# Fitting a nanobody to the helical face of a clover Rx N-terminal domain

A helical surface that mixes hydrocarbon with charge poses a double problem: a binder has to cover the nonpolar side chains without burying the charged ones unpaired. This site, on an Rx N-terminal domain-containing protein from Trifolium, placed leucine, valine and isoleucine among glutamates and a lysine. The binder was a nanobody of 116 residues. All structures and binding effects described here were computed, and none was measured.

Target: MNSPPRSTSTISSTKGPDSLPNVETLVESMKGMLREDLDNMLKTPWLVEHFLEIVEDLQSLATQLTPLQLGFLNQVKMVGNLLISDLPFIQSLDEASHKNINDLKRAHMIEAWTNIKAFARHL

Starting nanobody: EVQLVESGGGLVQAGGSLGLSCSASGLVSGIIRRGWYRQAPGKQREFVARISFLDKKTYADTVKGRFTISRDNAKNTVYLQMNSLKPEDTAVYYCSSYDLDAKTYWGQGTLVTVSS

Backbone model:
């Protein structure tokens, strides 16, 4: 199904049954990501990739999520979409010609990040 | 909705080079990764290369050092440069895109034939 994404079911492991983390493991991993300082995550590509990998895995298990967990997924997807669309603009804050727009994009990211952390307290 | 169009396939001699391109149109927001897969006659489609929106590149072991993936965001286009081609590289090459809603988009494929 998700053939072009990073590996899911076809990763070679002789262990077999643990090829995809379960919902509870993924939720705890995302909670761990949320303890990262946002500015540090935005400057660190492998943290951004890891954040998005957790979102992808949660989305692939969406039918197994409780309503509360699905709400959590929807919140983290908002940050995911902002990362995909806006990260280059946020990283160019020193560009004088685009400063006002980039400041607004950064504020939007901060707000979305804050909303996820608030939501996570209910999990 | 995303549409993907591959181009650049053809016939090439072993040891030669060929460049593929894949343009994307439609609603391209939310695309996390773009990549290339290939399918040889009688075989399953296999991963070749992918590139993330952060330019992280991943290659199948069988093509490392010979193939290079790249992208041009202004043209919504991803490229696959294939060097040192071998007959076993003969396949239909498919462009792919993957979004945050776990949806995969495929092109129609472009045939690459490597003669010995």
């Amino acid at each position: 199904m998700n053939s072009p994404p990073r590996s899911t079911s076809t990763i070679s492991s002789t262990k077999g049954p643990d090829s995809l983390p379960n919902v509870e493991t993924l939720v705890e991993s995302m909670k761990g990501m949320l303890r990262e300082d946002l500015d540090n995550m935005l400057k660190t590509p492998w943290l951004v990739e890891h954040f998005l990998e957790i979102v992808e895995d949660l989305q692939s298990l969406a039918t197994q999520l409780t309503p509360l967990q699905l709400g959590f997924l929807n919140q983290v997807k908002m940050v995911g979409n902002l990362l995909i669309s806006d990260l280059p603009f946020i990283q160019s804050l020193d560009e004088a010609s685009h400063k006002n727009i980039n400041d607004l994009k950064r504020a939007h990211m901060i707000e979305a990040w804050t909303n996820i952390k608030a939501f996570a307290r209910h999990l | 909705e995303v549409q993907l169009v591959e181009s650049g396939g053809g016939l090439v001699q072993a040891g030669g080079s060929l460049g593929l391109s894949c343009s994307a149109s439609g609603l391209v927001s939310g695309i996390i990764r773009r990549g290339w897969y290939r399918q040889a006659p009688g075989k399953q489609r296999e991963f070749v290369a992918r590139i993330s929106f952060l330019d992280k590149k991943t290659y199948a072991d069988t093509v490392k050092g010979r193939f290079t993936i790249s992208r041009d965001n202004a043209k919504n286009t991803v490229y696959l440069q294939m060097n040192s081609l071998k007959p076993e590289d003969t396949a239909v090459y498919y462009c792919s895109s993957y979004d945050l809603d776990a949806k995969t988009y495929w092109g129609q494929g472009t045939l690459v034939t490597v003669s010995s």

Numbering runs sequentially along each chain and follows no antibody scheme. Each variant was made from the running best and compared with it, and every replacement was in the binder.

## The acidic face and the neighbouring framework

The first variant was R33Y/L54F/Y98F. Binder Arg33 in CDR1 had formed a salt bridge with target Glu56, Leu54 in CDR2 had lain against target Val48 and Glu49, and Tyr98 in CDR3 against target Pro5 and Glu56. It ranked far worse, with no reliable docking model. Losing the charge pair was one plausible cause.

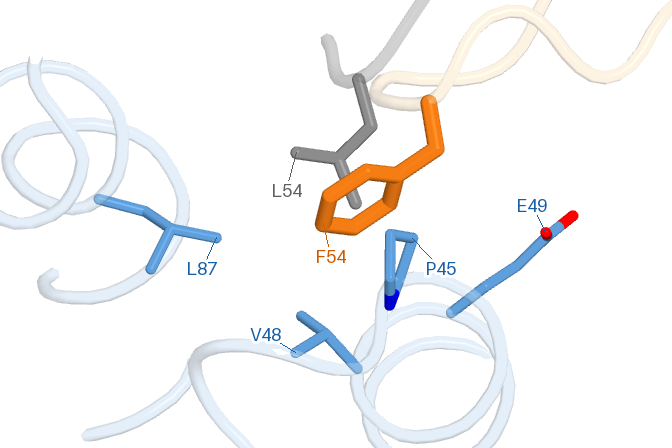
L54F near target Pro45, Val48, Glu49 and Leu87, with the old side chain gray, the new one orange and target residues blue. Only one of the repeated predictions is pictured each time, with dashes for its possible hydrogen bonds; the text follows the consensus of the predictions, so the two can differ.

R50Y/S96A replaced a CDR2 arginine that grazed target Ser7 and a CDR3 serine with no steady contact. The variant was superior by the score and became the running best. Neither new residue held a steady contact, but binder Ile32 gained target Ile84 and Leu100 gained target Leu52. The benefit may have come indirectly, through better seating of these loops.

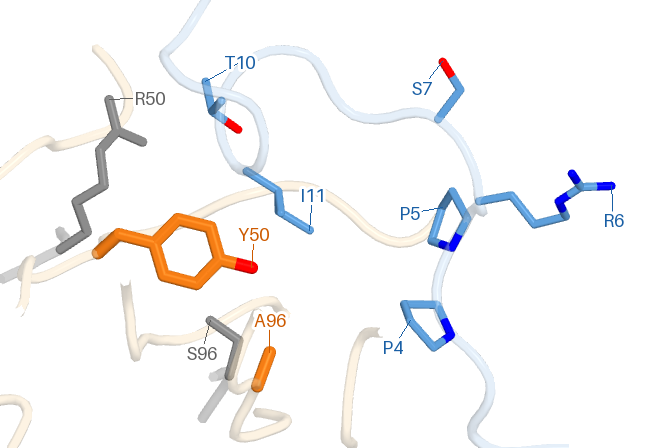
R50Y/S96A with target Pro4, Pro5, Arg6 and Ser7.

## The nonpolar patch and CDR1

R33L/L54V/L100A changed the partner of target Glu56, the contact with target Val48 and Glu49, and a CDR3 leucine that touched target Leu52, Val55, Gly80, Asn81 and Ile84. It scored far below the running best and could not be placed with confidence. Leucine cannot pair with a carboxylate, and alanine probably left much of the patch uncovered.

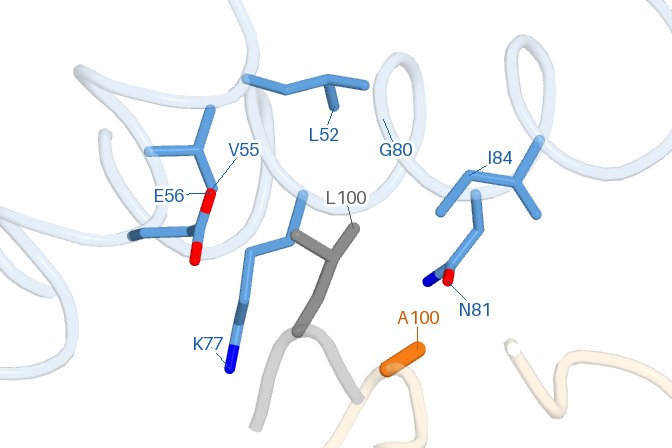
L100A overlaid on the earlier pose, with target Leu52, Val55, Gly80, Asn81 and Ile84.

In I32H/R33W/T58L, the old isoleucine had rested on target Glu56 and Ile84, the arginine had bridged to Glu56, and the threonine had no regular partner. Binding was predicted to be greatly impaired, and the pose was uncertain. Two adjacent rings may have fitted poorly where an aliphatic group and a positive charge had been.

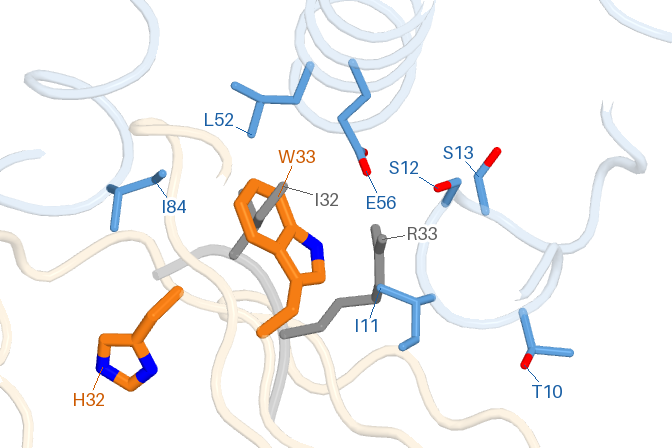
R33W/I32H overlaid on the earlier pose, with target Ser13, Leu52, Glu56 and Ile84.

## CDR2 and its surroundings

F53V/L54V/K56I/D99T came next. Binder Phe53 had covered target Leu52, Leu83 and Ile84, and Leu54 had met target Val48 and Glu49. Lys56 only brushed target Glu49, and Asp99 had no stable contact. The variant ranked better and was carried forward.

Binder Val53 kept only target Ile84, but Val54 lay on target Pro45 and Val48, and Ile56 on target Pro45, Trp46 and Glu49. Thr99 lightly touched target Glu56. Elsewhere, binder Ile32 gained target Leu52, and Ala102 met target Gln59 and Ser60. Compact branched side chains seemed to suit the nonpolar surface around target Pro45, although no single replacement could be credited.

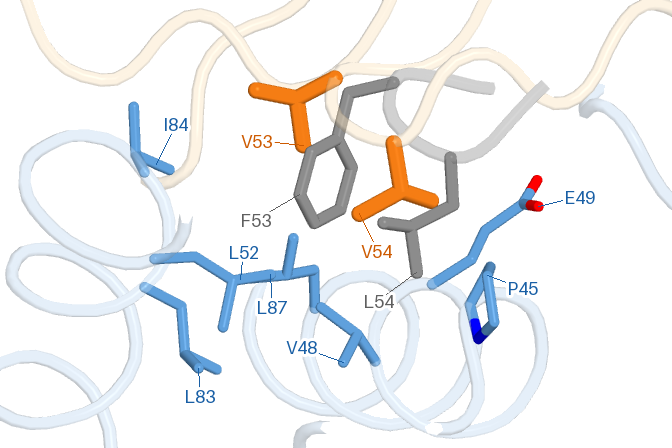
L54V/F53V with target Pro45, Val48, Leu52, Leu83 and Ile84.

V28I/Y50R/K57I changed two residues without steady contacts and restored arginine in place of Tyr50, which by then lay against target Pro5 and Arg6. It scored above the running best and succeeded it. None of the new residues had a lasting partner, binder Phe47 lost target Pro5, and Val53 loosened from target Ile84. The contacts did not explain the gain.

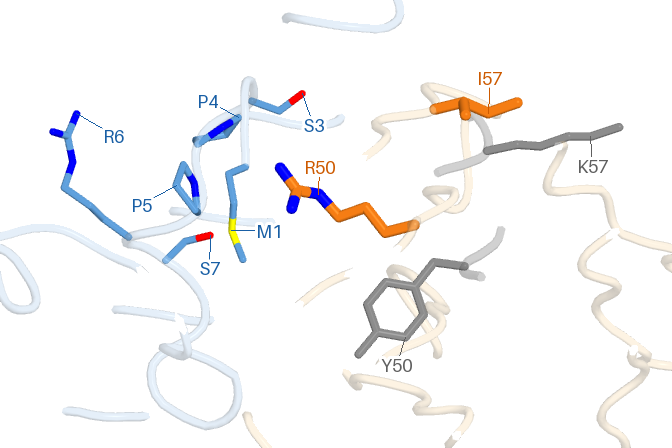
Y50R/K57I with target Ser3, Pro4, Pro5 and Arg6.

## Charged partners around the patch

S52Y/D101G replaced a CDR2 serine that sat against target Glu49 and a CDR3 aspartate that formed a salt bridge with target Lys77. It was far inferior by the score, and no dependable pose emerged. Crowding by tyrosine, the missing charge or a more flexible CDR3 could each have contributed.

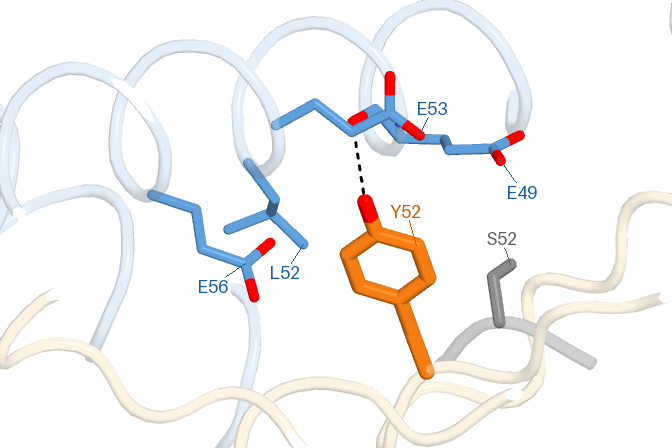
S52Y with target Glu49, Leu52, Glu53 and Glu56.

R33G/T58I changed the arginine paired with target Glu56 and a threonine with no consistent contact. The variant ranked far worse and lacked a trustworthy docking. Since glycine has no side chain to offer the glutamate, position 33 was the likelier cause.

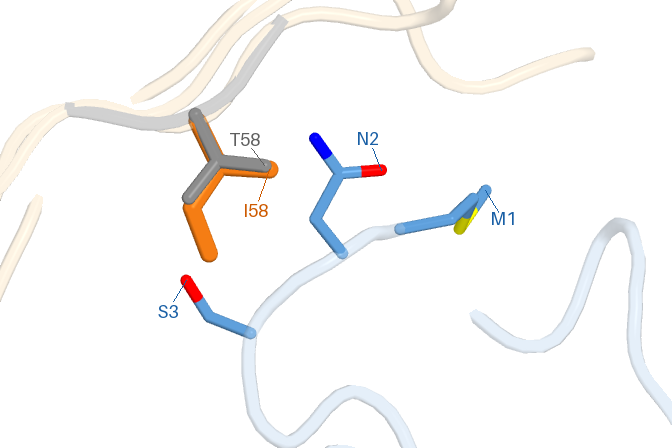
T58I overlaid on the earlier pose, with target Met1, Asn2 and Ser3.

R33K/V53F exchanged that arginine for another cation and put phenylalanine back where valine skimmed target Leu52 and Ile84. It scored below the running best. In a shifted pose, binder Lys33 kept the bridge to target Glu56 and touched target Thr14, while Phe53 covered target Leu52, Leu83, Ile84 and Leu87. The broader contact may have come at the cost of the fit elsewhere.

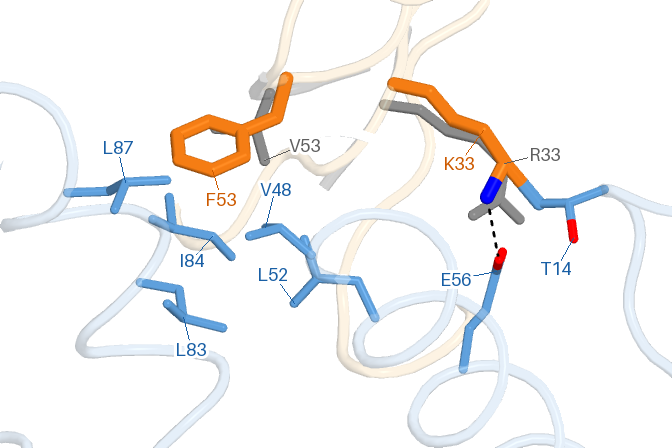
R33K/V53F with target Thr14, Leu52, Glu56, Leu83, Ile84 and Leu87.

R50S/S52R moved an arginine from position 50, where it had no steady partner, to position 52, where serine touched target Glu49. This was predicted to impair binding. Binder Arg52 formed a salt bridge with target Glu49 and a hydrogen bond to target Thr10, which Ser50 also grazed. The pose shifted, suggesting that the longer side chain needed room.

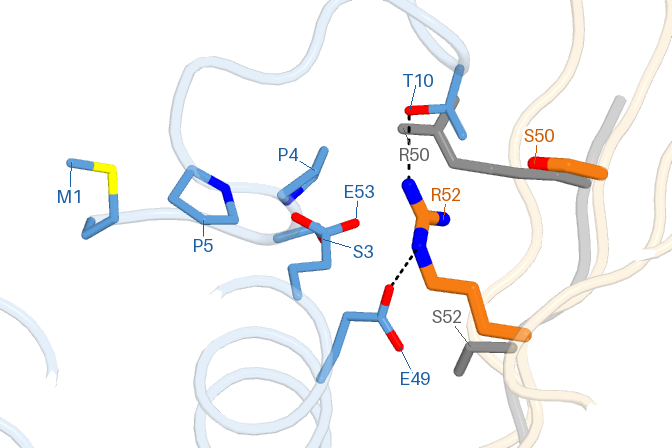
S52R/R50S with target Thr10, Glu49 and Glu53.

## Side-chain size and polarity in CDR2 and CDR3

In V53F/V54L/Y98P, binder Val53 had lightly met target Leu52 and Ile84, Val54 had rested on target Pro45, Val48 and Glu49, and Tyr98 had brushed target Glu56. The variant scored far below the running best, with its placement unresolved. Both CDR2 residues had been present in the starting interface, which cast suspicion on proline and its restriction of the CDR3 backbone.

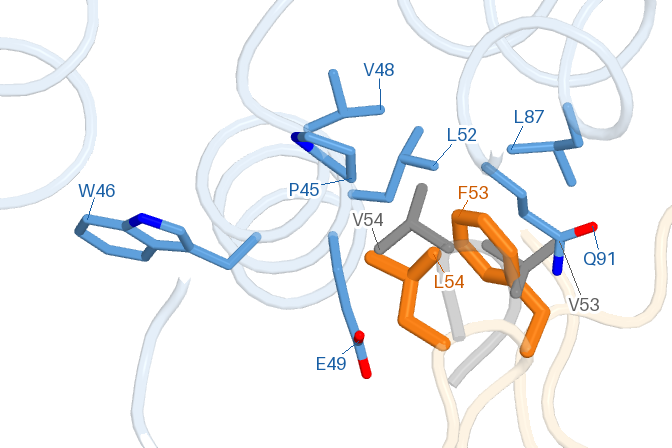
V54L/V53F with target Pro45, Val48, Glu49, Leu52 and Leu87.

S52N/Y59S/L100D altered the serine beside target Glu49, a tyrosine without steady contact, and the leucine spanning the patch from target Leu52 to Ile84. A large loss of binding was predicted, and no credible pose was found. Burying aspartate there would probably cost its hydration with little in return.

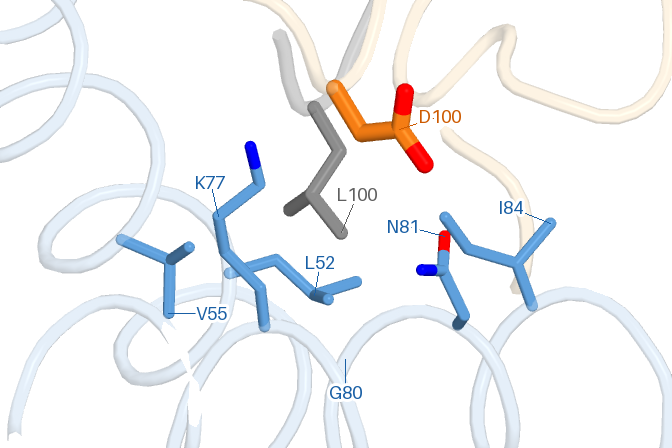
L100D overlaid on the earlier pose, with target Leu52, Val55, Gly80, Asn81 and Ile84.

## The glutamate-bearing helix

R33F/Y59S replaced the partner of target Glu56 and the same noncontacting tyrosine. It was far inferior by the score. The binder shifted: Phe33 lay on target Glu49 and Glu53, Arg50 bridged to target Glu53, and Ile32 lost target Ile84. The new charge pair apparently did not compensate for what was lost.

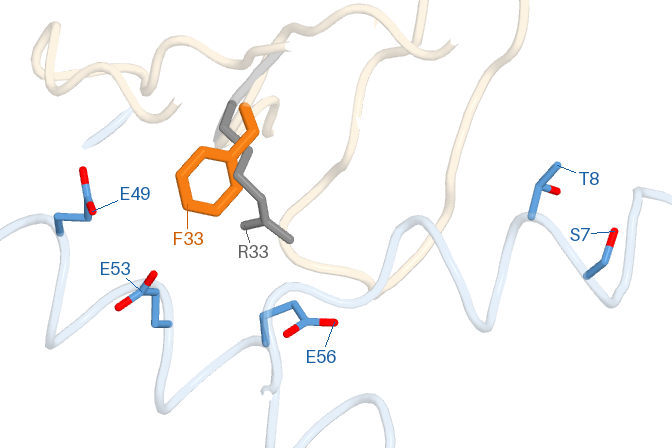
R33F with target Glu49, Glu53 and Glu56.

R33N/A102H changed the bridging arginine again, along with an alanine that sat on target Gln59 and Ser60. The result ranked far worse. Binder His102 kept those contacts and hydrogen-bonded to target Glu56, while Asn33 merely grazed target Ser7 and Thr8. In the shifted pose, binder Val53 gained target Ile84 but Ser52 lost target Glu49. A hydrogen bond from CDR3 seemed a poor substitute for the salt bridge.

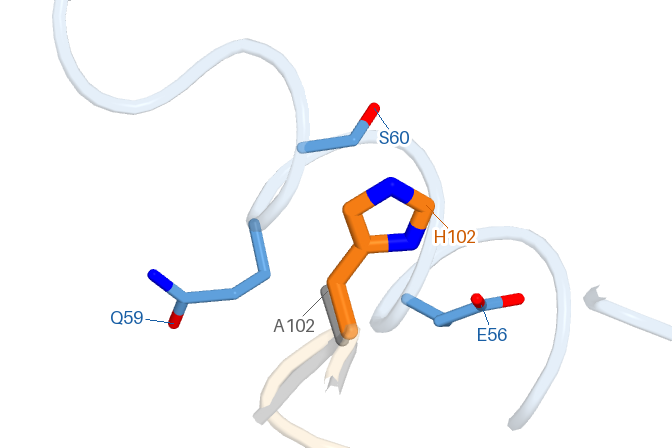
A102H with target Glu56, Gln59 and Ser60.

In S52R/I56R/T104Q, binder Ser52 had touched target Glu49, Ile56 had covered target Pro45, Trp46 and Glu49, and Thr104 had no regular contact. It scored far below the running best. Both arginines lay against target Glu49 without forming salt bridges. The pose moved, with binder Val53 gaining target Ile84 and Leu100 losing target Asn81. Uncovering target Pro45 and Trp46 was a likely cost.

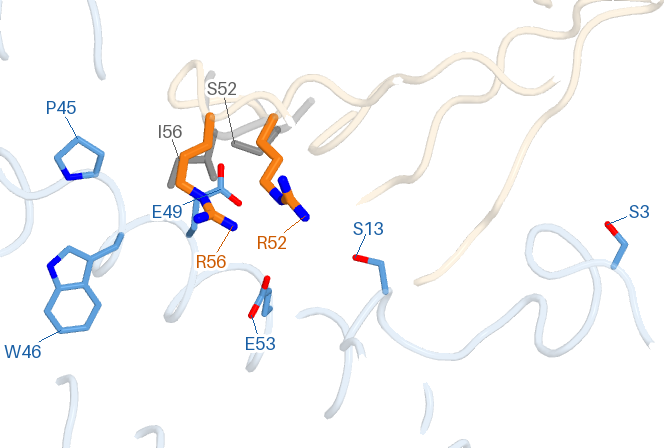
I56R/S52R with target Pro45, Trp46, Glu49 and Glu53.

G30A/R33K/Y98R/D101A replaced a glycine that skimmed target Ile84, a tyrosine that skimmed target Glu56, and the residues bridging to target Glu56 and Lys77. The variant was inferior by the score. Binder Lys33 paired with target Glu53 and Glu56 and touched target Ile11, and Arg98 also paired with Glu56. Ala30 brushed target Asn81 and Ile84, and Ala101 brushed target Gln59. As the pose shifted, binder Ile32 lost target Leu52 and Ser52 lost target Glu49. The extra charge pairs apparently did not offset this lost packing and the missing bridge to target Lys77.

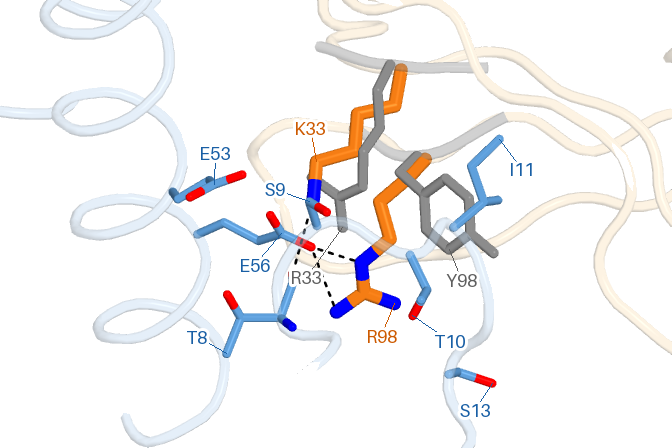
R33K/Y98R with target Ile11, Glu53 and Glu56.

## The hydrophobic contacts across the loops

R33K/V54R/I56R/L100H changed the partner of target Glu56, both aliphatic residues on target Pro45, and the leucine on the central patch. It ranked far worse and docked differently. Binder Lys33 bridged to target Glu49 and Glu53, Arg54 to target Asp57, and Arg56 to target Glu56 and Asp57. Arg54 also reached target Ser19, Leu20 and Pro21, while His100 had no steady contact. With three hydrophobic contacts replaced, charge pairing probably dictated the orientation.

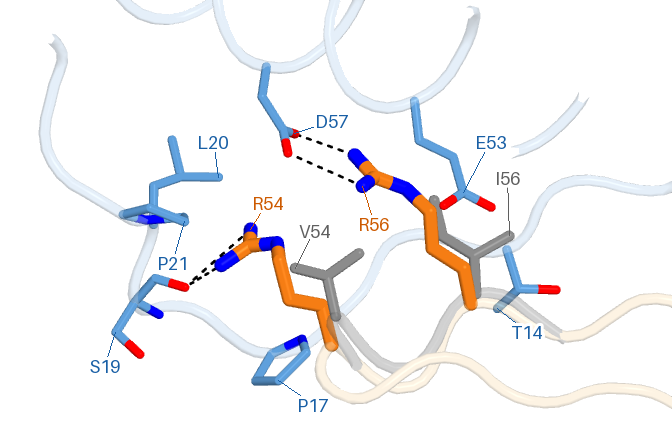
V54R/I56R with the old binder overlaid on the new pose, showing target Ser19, Leu20, Pro21, Glu53 and Asp57.

R33N/L100V/A102L altered the bridge to target Glu56, the leucine between target Leu52 and Ile84, and the alanine on target Gln59 and Ser60. Binding was predicted to be greatly impaired, and the docking was unreliable. Beyond the lost charge, valine may have been too short for the patch and leucine too large for position 102.

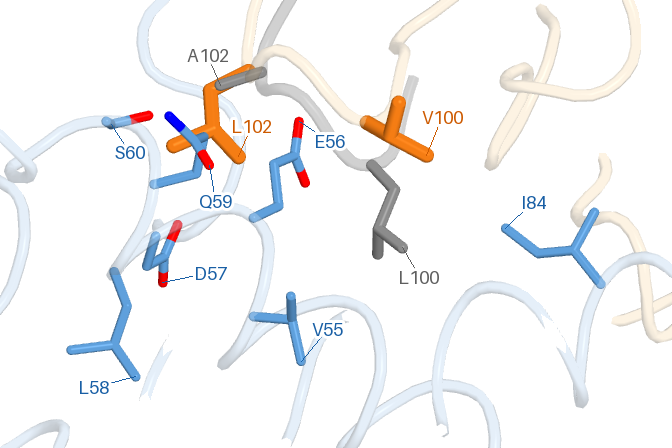
L100V/A102L overlaid on the earlier pose, with target Val55, Gln59, Ser60 and Ile84.

I31V/L100F trimmed an isoleucine that grazed target Ile84 and enlarged the leucine touching target Leu52, Val55, Gly80, Asn81 and Ile84. It scored far below the running best. Binder Val31 kept the light contact. Phe100 gained target Lys77 but lost target Leu52, and binder Ile32 lost target Ile84. The flat ring was the likelier cause, suggesting that shape mattered here as well as hydrophobicity.

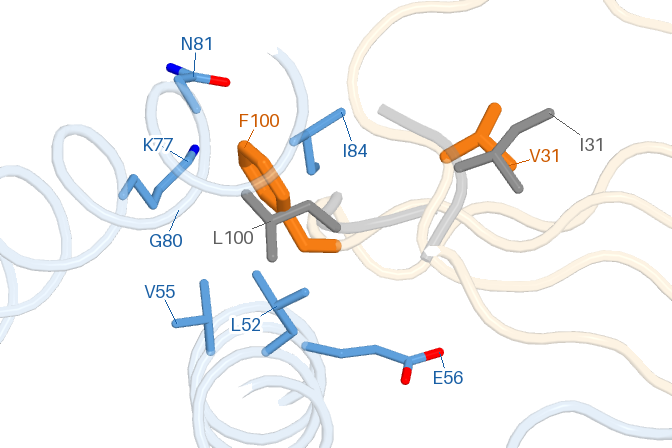
L100F/I31V with target Leu52, Val55, Lys77, Gly80, Asn81 and Ile84.

## The whole interface

The best design overall carried V28I/F53V/L54V/K56I/K57I/S96A/D99T, with position 50 back to arginine. It ranked far better than the start, and its interface was predicted with confidence.

Final nanobody: EVQLVESGGGLVQAGGSLGLSCSASGLISGIIRRGWYRQAPGKQREFVARISVVDIITYADTVKGRFTISRDNAKNTVYLQMNSLKPEDTAVYYCASYTLDAKTYWGQGTLVTVSS

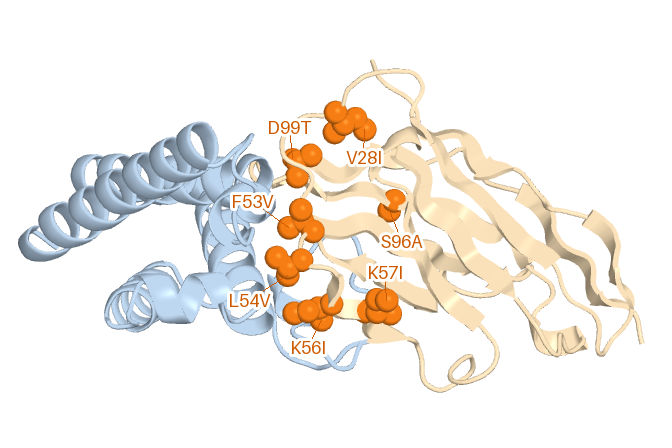
The final complex, with the target pale blue, the binder pale orange and side chains that differ from the start as orange spheres.

The predictions favored an aliphatic centre flanked by two salt bridges. Binder Leu100 covered target Leu52, Val55, Gly80, Asn81 and Ile84, supported by binder Ile32 on target Leu52, Glu56 and Ile84. Binder Arg33 paired with target Glu56, and binder Asp101 with target Lys77. Compact hydrophobic residues, binder Val54 and Ile56, suited the surface formed by target Pro45, Trp46, Val48 and Glu49. Small residues fitted the margins, with binder Ser52 against target Glu49 and binder Ala102 against target Gln59 and Ser60.

Every variant that replaced binder Arg33, Leu100 or Asp101 ranked worse, although none of these replacements was tested alone. The predictions therefore favored keeping all three, and avoiding a smaller, polar or aromatic residue at 100, bulk at 52 and 102, and arginine at 54 and 56. They also argued against adding salt bridges to the target's acidic face when doing so moved the binder or gave up its hydrophobic packing.